Side-chain swaps in a minibinder for a bacterial NYN domain-containing protein

The target, a bacterial NYN domain-containing protein: MNSKENNFAYIDGQNLNLGVKSLGWVLDMKRFRIYLREKYGISRAYYFVGFVAEYQRMYNAFQEYGYTMAFKPVLDNEERKGNVDADLVLRAMIDFHENKFDKFVIVTSDGDFYSLVDYFNSKNKLKSVISPYFKTCSSLLKRTAKEKLVFLDNLKEKLEYKRKSTA

The starting binder, 78 residues long: NEAAELKAELKRQLREAIARIKATGDNSQIAKDVVTILKLNLKVVQKTSSRDLDLLQRAKRFYQSFSRTYAPFFPFLQ

Predicted starting complex, target first:
């Protein structure tokens, strides 16, 4: 009996958003959710972000697209980043320990995640690291993920938000 | 406080795991996994605000579950 691979994605929300915007385009988050499902077999896509009340409509839209939002309170800039990063790592470790996924996908360019990525790769659980752009991606992530590293800037034509095309 | 207690416990267990591996020469994948998981969990707790009680409680529960899973191989784990 063959089973479709059941994978989870863990998205570093602010790193993704700022990374793509710095390239001068806007990621279509609805298309990206579909891309994750079709390319990587993603049944659960966690989006980790510090909660900002003014963005509630955006968060609601992401939930409708099929993201599971993982919020942390905005205490201050240093505590917000640390708590968001810690929440991502902990949820991934719990899910791995409980055998919730076949393979792991992480969306980030931040080298602070290299230890998690390296460990999951050593257990044959790494499917992909998805980063906005080669030149801004951590050298630690490049060395760890190697051929499993994918860059969104190479997928701009497919994933760019286009208001006329979303009608 | 609960963050300090969990942090101290993780540091103690990490030191004991490393010392036991060195004393026995254990190069097994299980031994490597134990050290790596303790380091990752310690990093989580170190990055966590002491005011984020939910995240700290989840980290503690993970540590307890991990300890039960690996105790047959490392009895000093709870």
């Amino acid at each position: 009996m063959n089973s479709k691979e059941n994978n989870f994605a863990y998205i570093d929300g602010q790193n993704l958003n700022l990374g793509v915007k710095s390239l001068g385009w806007v990621l279509d988050m609805k298309r990206f959710r579909i891309y994750l499902r079709e390319k990587y077999g993603i049944s659960r896509a966690y989006y980790f972000v510090g909660f900002v009340a003014e963005y509630q409509r955006m968060y609601n839209a992401f939930q409708e697209y099929g993201y599971t939002m993982a919020f942390k309170p905005v205490l201050d800039n240093e505590e917000r980043k640390g708590n968001v990063d810690a929440d991502l790592v902990l949820r991934a470790m719990i899910d791995f320990h409980e055998n919730k996924f076949d393979k792991f996908v992480i969306v980030t360019s931040d080298g602070d995640f290299y230890s998690l990525v390296d460990y999951f790769n050593s257990k044959n659980k790494l499917k992909s690291v998805i980063s906005p752009y080669f030149k801004t991606c951590s050298s630690l992530l490049k060395r760890t993920a190697k051929e499993k590293l994918v860059f969104l800037d190479n997928l701009k034509e497919k994933l760019e938000y286009k208001r006329k095309s979303t009608a | 406080n609960e963050a300090a207690e969990l942090k101290a416990e993780l540091k103690r267990q990490l030191r004991e795991a490393i010392a036991r591996i060195k004393a026995t020469g254990d190069n097994s994948q299980i031994a490597k996994d134990v050290v790596t998981i303790l380091k990752l969990n310690l990093k989580v707790v170190q990055k966590t605000s002491s005011r984020d009680l939910d995240l700290l409680q989840r980290a503690k529960r993970f540590y307890q579950s991990f300890s039960r899973t690996y105790a047959p191989f490392f009895p000093f784990l709870q």

The site is mostly helical. Target residues Val89, Leu90, Met93, Ile94 and Leu116 form a nonpolar patch, bordered by His97, Tyr119 and charged residues including Lys72, Asp87, Arg91 and Lys123. The binder meets it with its second and third helices and the loop between them.

All structures and binding effects here are computed, not measured, and may be mistaken. Each candidate swaps binder residues in the working design, the best one so far, which changes only when a candidate beats it.

Candidate 1. What do D33N and F66R do together? Prediction: They are expected to hurt greatly. Asp33, in the second helix, lies against target Tyr119 and forms a salt bridge with Lys123, while Phe66, in the third, only grazes target His97. The candidate cannot be placed reliably on the target. Losing the salt bridge may matter, but the swaps' effects cannot be separated.

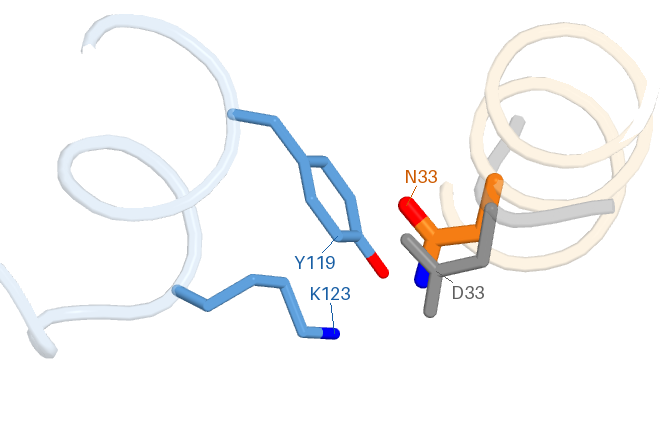
D33N, overlaid on the earlier pose near Tyr119 and Lys123, with the old side chain gray, the new one orange and target residues blue. The close-ups each come from a single predicted structure, whose polar contacts are dashed; the text counts only contacts that most of the models share.

Candidate 2. How does T69F fare in the third helix? Prediction: It comes out far behind. Thr69 touches target His97 and hydrogen-bonds to it. Phenylalanine has no hydroxyl and is much larger, so its ring may not fit here, though without a dependable pose that is only an inference.

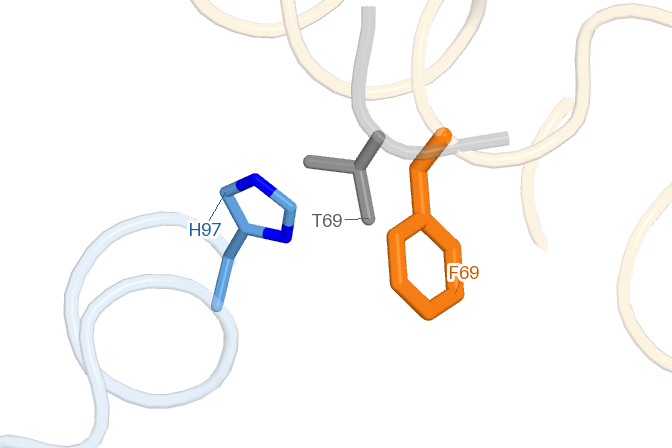
T69F beside target His97.

Candidate 3. What follows from A59F, also in the third helix? Prediction: Predicted affinity is about the same. Both side chains touch target Leu90. Binder Lys47 gains a backbone hydrogen bond to target Asn83, while binder Val44, Ser49 and Leu55 lose some packing. The larger ring seems to rearrange the fit without improving it.

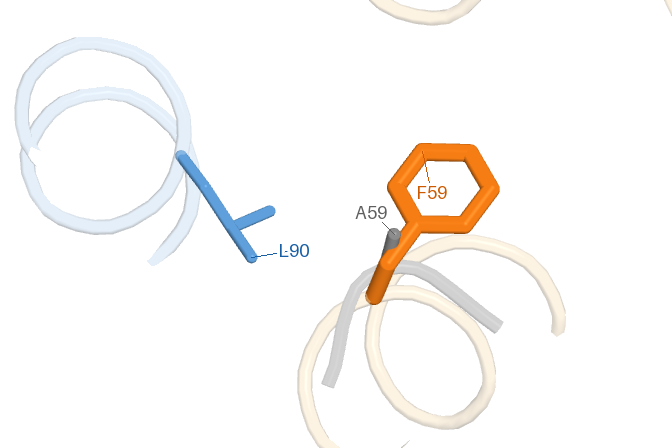
A59F beside target Leu90.

Candidate 4. What is the effect of R58N in the third helix? Prediction: Predicted affinity is much lower. Arg58 forms a salt bridge with target Asp87 but sits near the like charges of Lys72 and Arg91. The shorter, neutral asparagine merely brushes target Leu90. It removes the possible repulsion, but apparently offers nothing to replace the bridge.

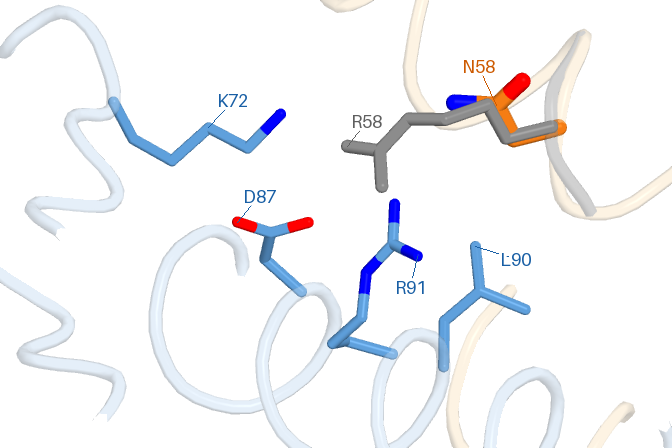
R58N among target Lys72, Asp87, Leu90 and Arg91.

Candidate 5. What happens with D33W? Prediction: The candidate falls far behind, with no trustworthy pose. Tryptophan cannot reproduce the salt bridge from Asp33 to target Lys123, and its bulk may crowd target Tyr119. This time the loss traces to position 33 alone.

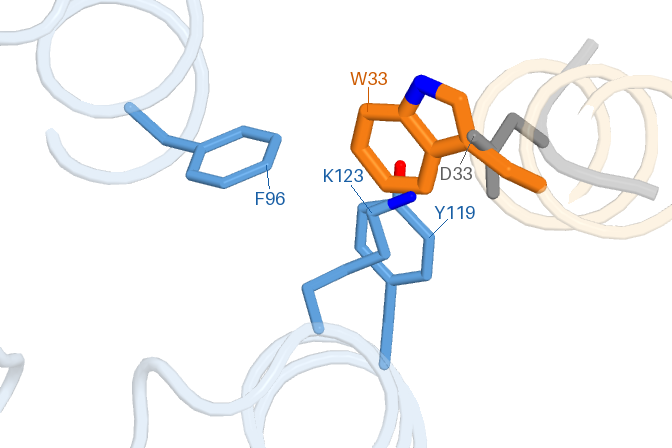
D33W, overlaid on the earlier pose near target Phe96, Tyr119 and Lys123.

Candidate 6. How does R58E compare? Prediction: It comes out ahead and becomes the working design. Where arginine paired with target Asp87, glutamate pairs with target Arg91 and also rests against Leu90 and Ile94. Although it now lies near the like charge of Asp87, the new bridge and packing appear to outweigh that. Asparagine provided neither, which could explain the contrast.

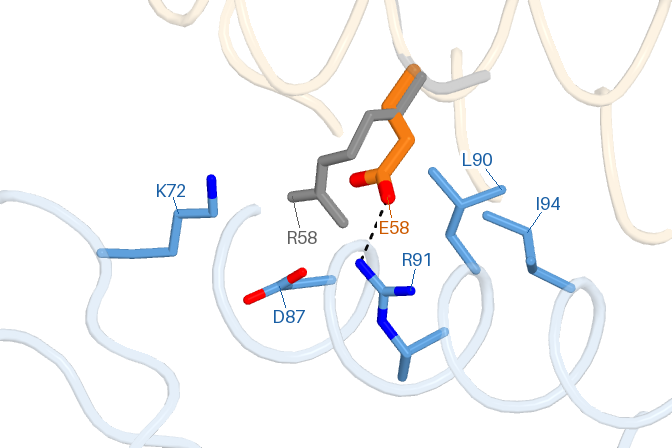
R58E among target Lys72, Asp87, Leu90, Arg91 and Ile94.

Candidate 7. With Glu58 in place, what do A23G and N41L do? Prediction: The pair is expected to help, and both swaps join the working design. Position 23, in the first helix, has no lasting target contact before or after. In the second helix, Asn41 also has none, but Leu41 reaches target Met93, a natural nonpolar partner. Binder Asp33 also gains packing against target Tyr119. Leucine is the more obvious contributor, but neither swap is tested alone.

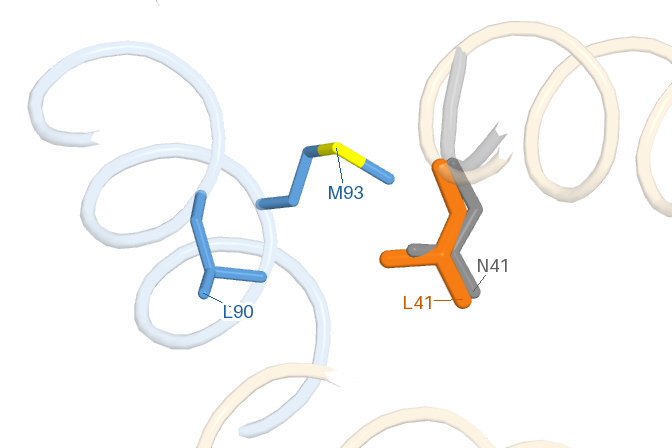
N41L near target Leu90 and Met93.

Candidate 8. What does R51M do in the loop? Prediction: It is expected to hurt severely. In the working design, Arg51 forms a salt bridge with target Asp76. Methionine puts a nonpolar chain by this acidic spot, which may suit it poorly, but the modelled placement is too uncertain to show a cause.

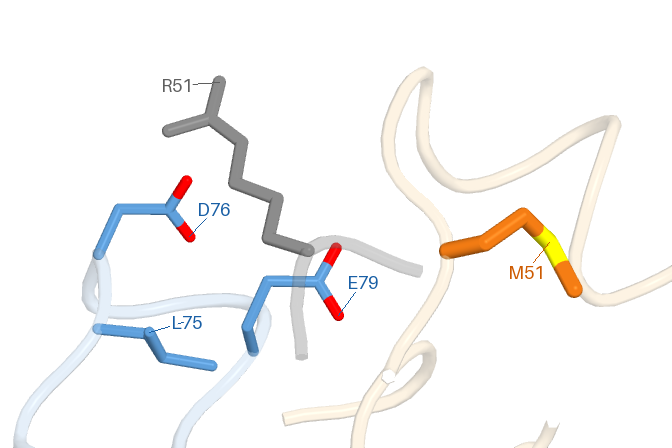
R51M, overlaid on the earlier pose near target Leu75, Asp76 and Glu79.

Candidate 9. How do L41Y and S49N fare together? Prediction: They come out far behind. Tyr41 touches target Leu90 instead of Met93. In the loop, Ser49's hydrogen bond to target Glu79 gives way to Asn49 contacts with Leu75 and Asn83, including a backbone hydrogen bond to the latter. Binder Asp33, Leu40 and Phe62 each lose some packing, suggesting a wider disturbance that either swap could cause.

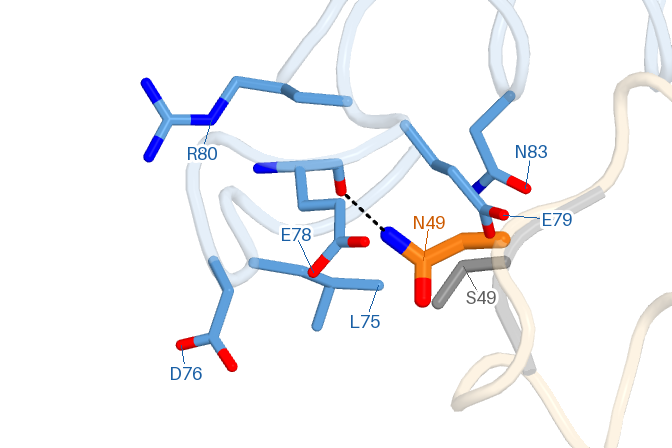
S49N near target Leu75, Asp76, Glu78, Glu79, Arg80 and Asn83.

Candidate 10. What is the effect of T69I? Prediction: Little changes in predicted affinity. Isoleucine gives up both the hydrogen bond and the packing that Thr69 has with target His97, so these appear dispensable. Isoleucine branches like threonine, and the earlier setback with phenylalanine may therefore reflect size or shape.

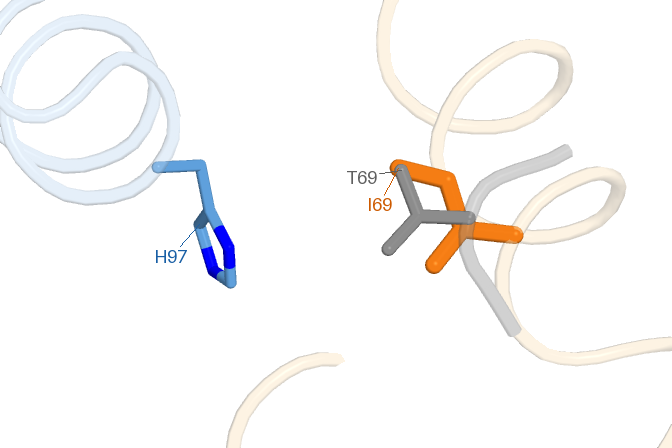
T69I beside target His97.

Candidate 11. What follows from D33L? Prediction: Predicted affinity drops sharply. Leucine still touches target Tyr119, but loses aspartate's hydrogen bond to it and the salt bridge to Lys123. Binder Leu41 also leaves target Met93, and Thr69 loses its hydrogen bond. Together with the other swaps at 33, this suggests that the acidic group matters more than packing alone.

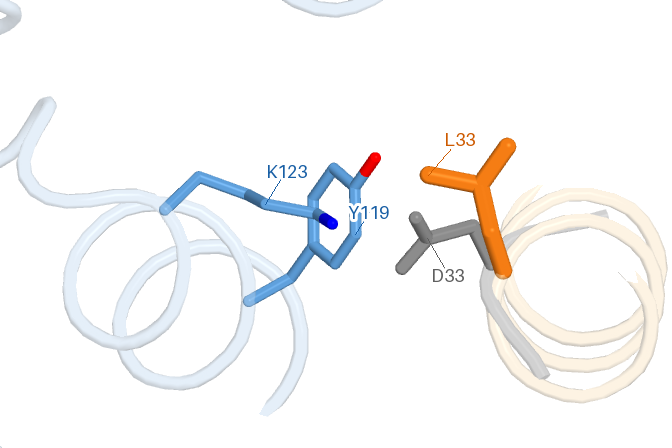
D33L beside target Tyr119 and Lys123.

Candidate 12. How does D52E compare in the loop? Prediction: It comes out level. Either acid forms a salt bridge with target Lys72 and sits near the like charge of Asp87. Binder Leu41 and Leu55 lose some packing, but keeping the charge seems to make the extra length tolerable.

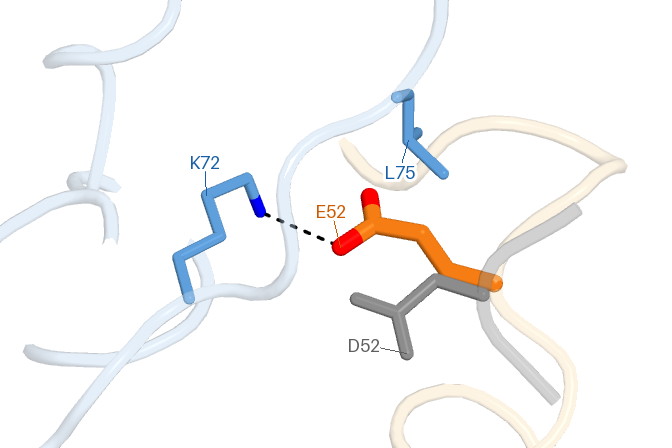
D52E near target Lys72 and Leu75.

Candidate 13. What do S49G and F62M do together? Prediction: A large loss of affinity is expected. Glycine drops Ser49's hydrogen bond to target Glu79. In the third helix, Met62 touches the same target residues as Phe62: Leu90, Met93, Ile94 and His97. New contacts from binder Lys43 and Ala59 do not compensate. A looser loop or the missing aromatic ring could be responsible.

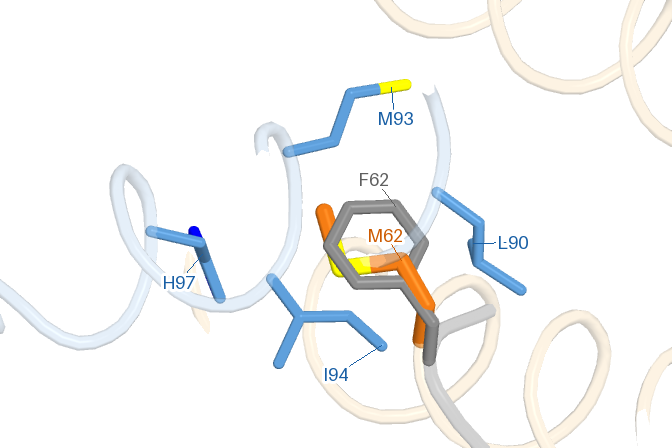
F62M among target Leu90, Met93, Ile94 and His97.

Candidate 14. What happens with G23A and F66Y? Prediction: They are expected to make little difference. Restored Ala23 has no steady target contact, just like glycine, while Tyr66 sits more fully against target His97 than phenylalanine does. The result hints that Gly23 contributes little, although the two swaps could offset each other.

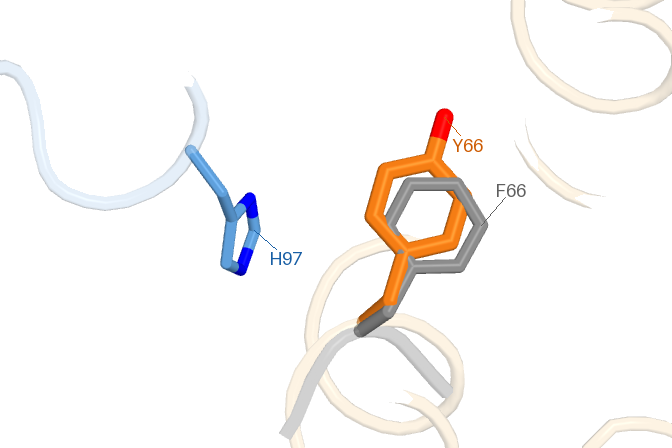
F66Y beside target His97.

Candidate 15. How do I37V and R51H fare? Prediction: The candidate roughly ties with the working design. In the second helix, Val37 keeps isoleucine's contact with target Tyr119. His51 loses arginine's bridge to target Asp76 and only skims Glu79, and binder Leu41 slips off target Met93. The bridge thus seems optional, so its loss alone is unlikely to explain the methionine result.

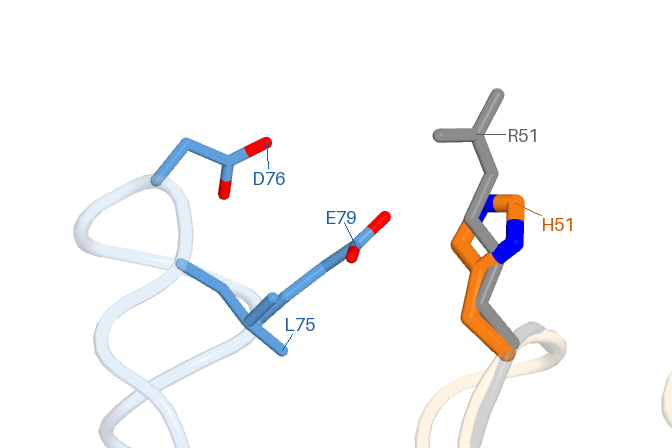
R51H near target Leu75, Asp76 and Glu79.

Candidate 16. What about K32R with R51N? Prediction: Predicted affinity holds about steady. Neither residue at position 32, in the second helix, keeps a target contact. Asn51 retains only a faint touch on target Asp76 in place of the salt bridge. Asparagine and histidine are both polar, which may be what separates them from methionine, though each is tested alongside another swap.

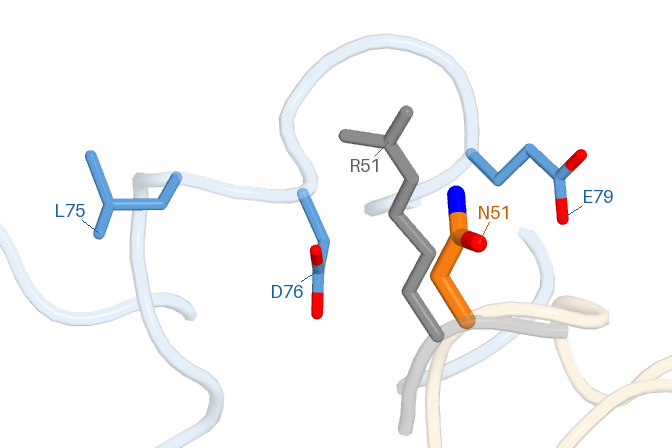
R51N near target Leu75, Asp76 and Glu79.

Candidate 17. What does I37V do alone? Prediction: It is expected neither to help nor to hurt appreciably. Valine, one carbon smaller, still meets target Tyr119. Binder Leu41 again loses target Met93 at no clear cost, a reason not to lean heavily on that contact to explain the gain in candidate 7.

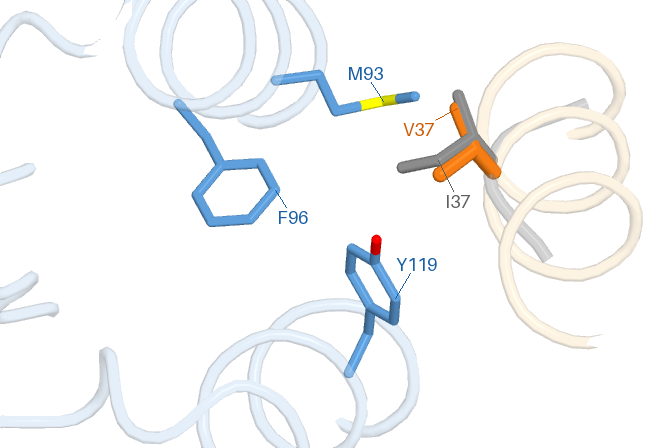
I37V near target Met93, Phe96 and Tyr119.

Candidate 18. What is the effect of L40Y in the second helix? Prediction: It comes out behind. Leu40 nestles among target Met93, Ser115, Leu116 and Tyr119, whereas tyrosine keeps only Met93 and Ser115. Binder Phe66 moves against target His97, but Asp33 loses its packing with Tyr119. The long, flat ring probably fits this spot less well than branched leucine.

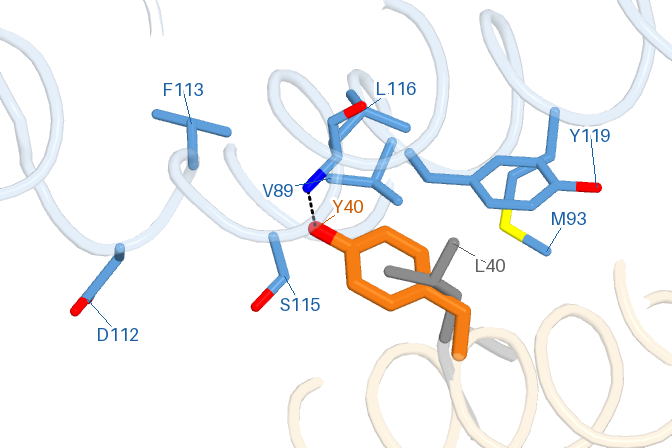
L40Y among target Val89, Met93, Asp112, Phe113, Ser115, Leu116 and Tyr119.

The best design overall is candidate 7, carrying A23G, N41L and R58E. It comes out far ahead of the starting binder in the prediction, with a confidently modelled interface.

Its sequence: NEAAELKAELKRQLREAIARIKGTGDNSQIAKDVVTILKLLLKVVQKTSSRDLDLLQEAKRFYQSFSRTYAPFFPFLQ

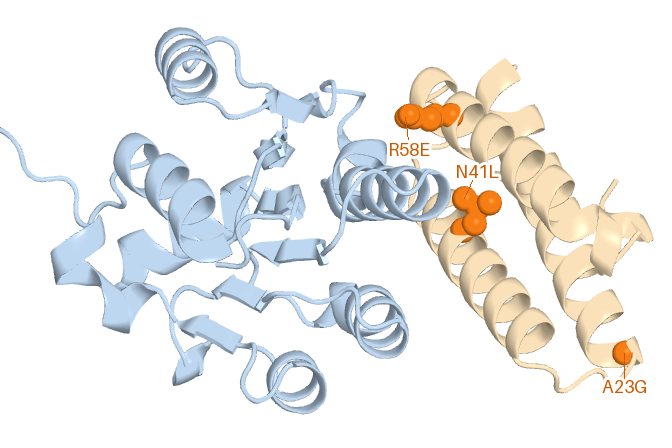
The whole final complex, with the target pale blue, the binder pale orange and the side chains that differ from the start as orange spheres.

For this target, the predictions favor a nonpolar center with well-matched charges around it. Binder Leu40, Leu41, Val44, Leu55 and Phe62 cover the patch around target Leu90 and Met93. Leucine is preferred to tyrosine at 40, while either isoleucine or valine serves at 37. Among the charges, the best supported choices are binder Asp33, facing target Tyr119 and Lys123, and binder Glu58, reaching target Arg91. Either acid works at 52, opposite target Lys72. Binder Lys47 pairs with target Asp85 and Asp112, but is never varied.

Binder position 51 appears to accept several polar side chains, and 69 takes threonine or isoleucine. The predictions argue against nonpolar residues at 33, methionine at 51, asparagine at 58 and phenylalanine at 69. Keeping Leu41, Ser49 and Phe62 is the cautious choice, since their replacements fall behind in pairs, where the individual effects remain unknown.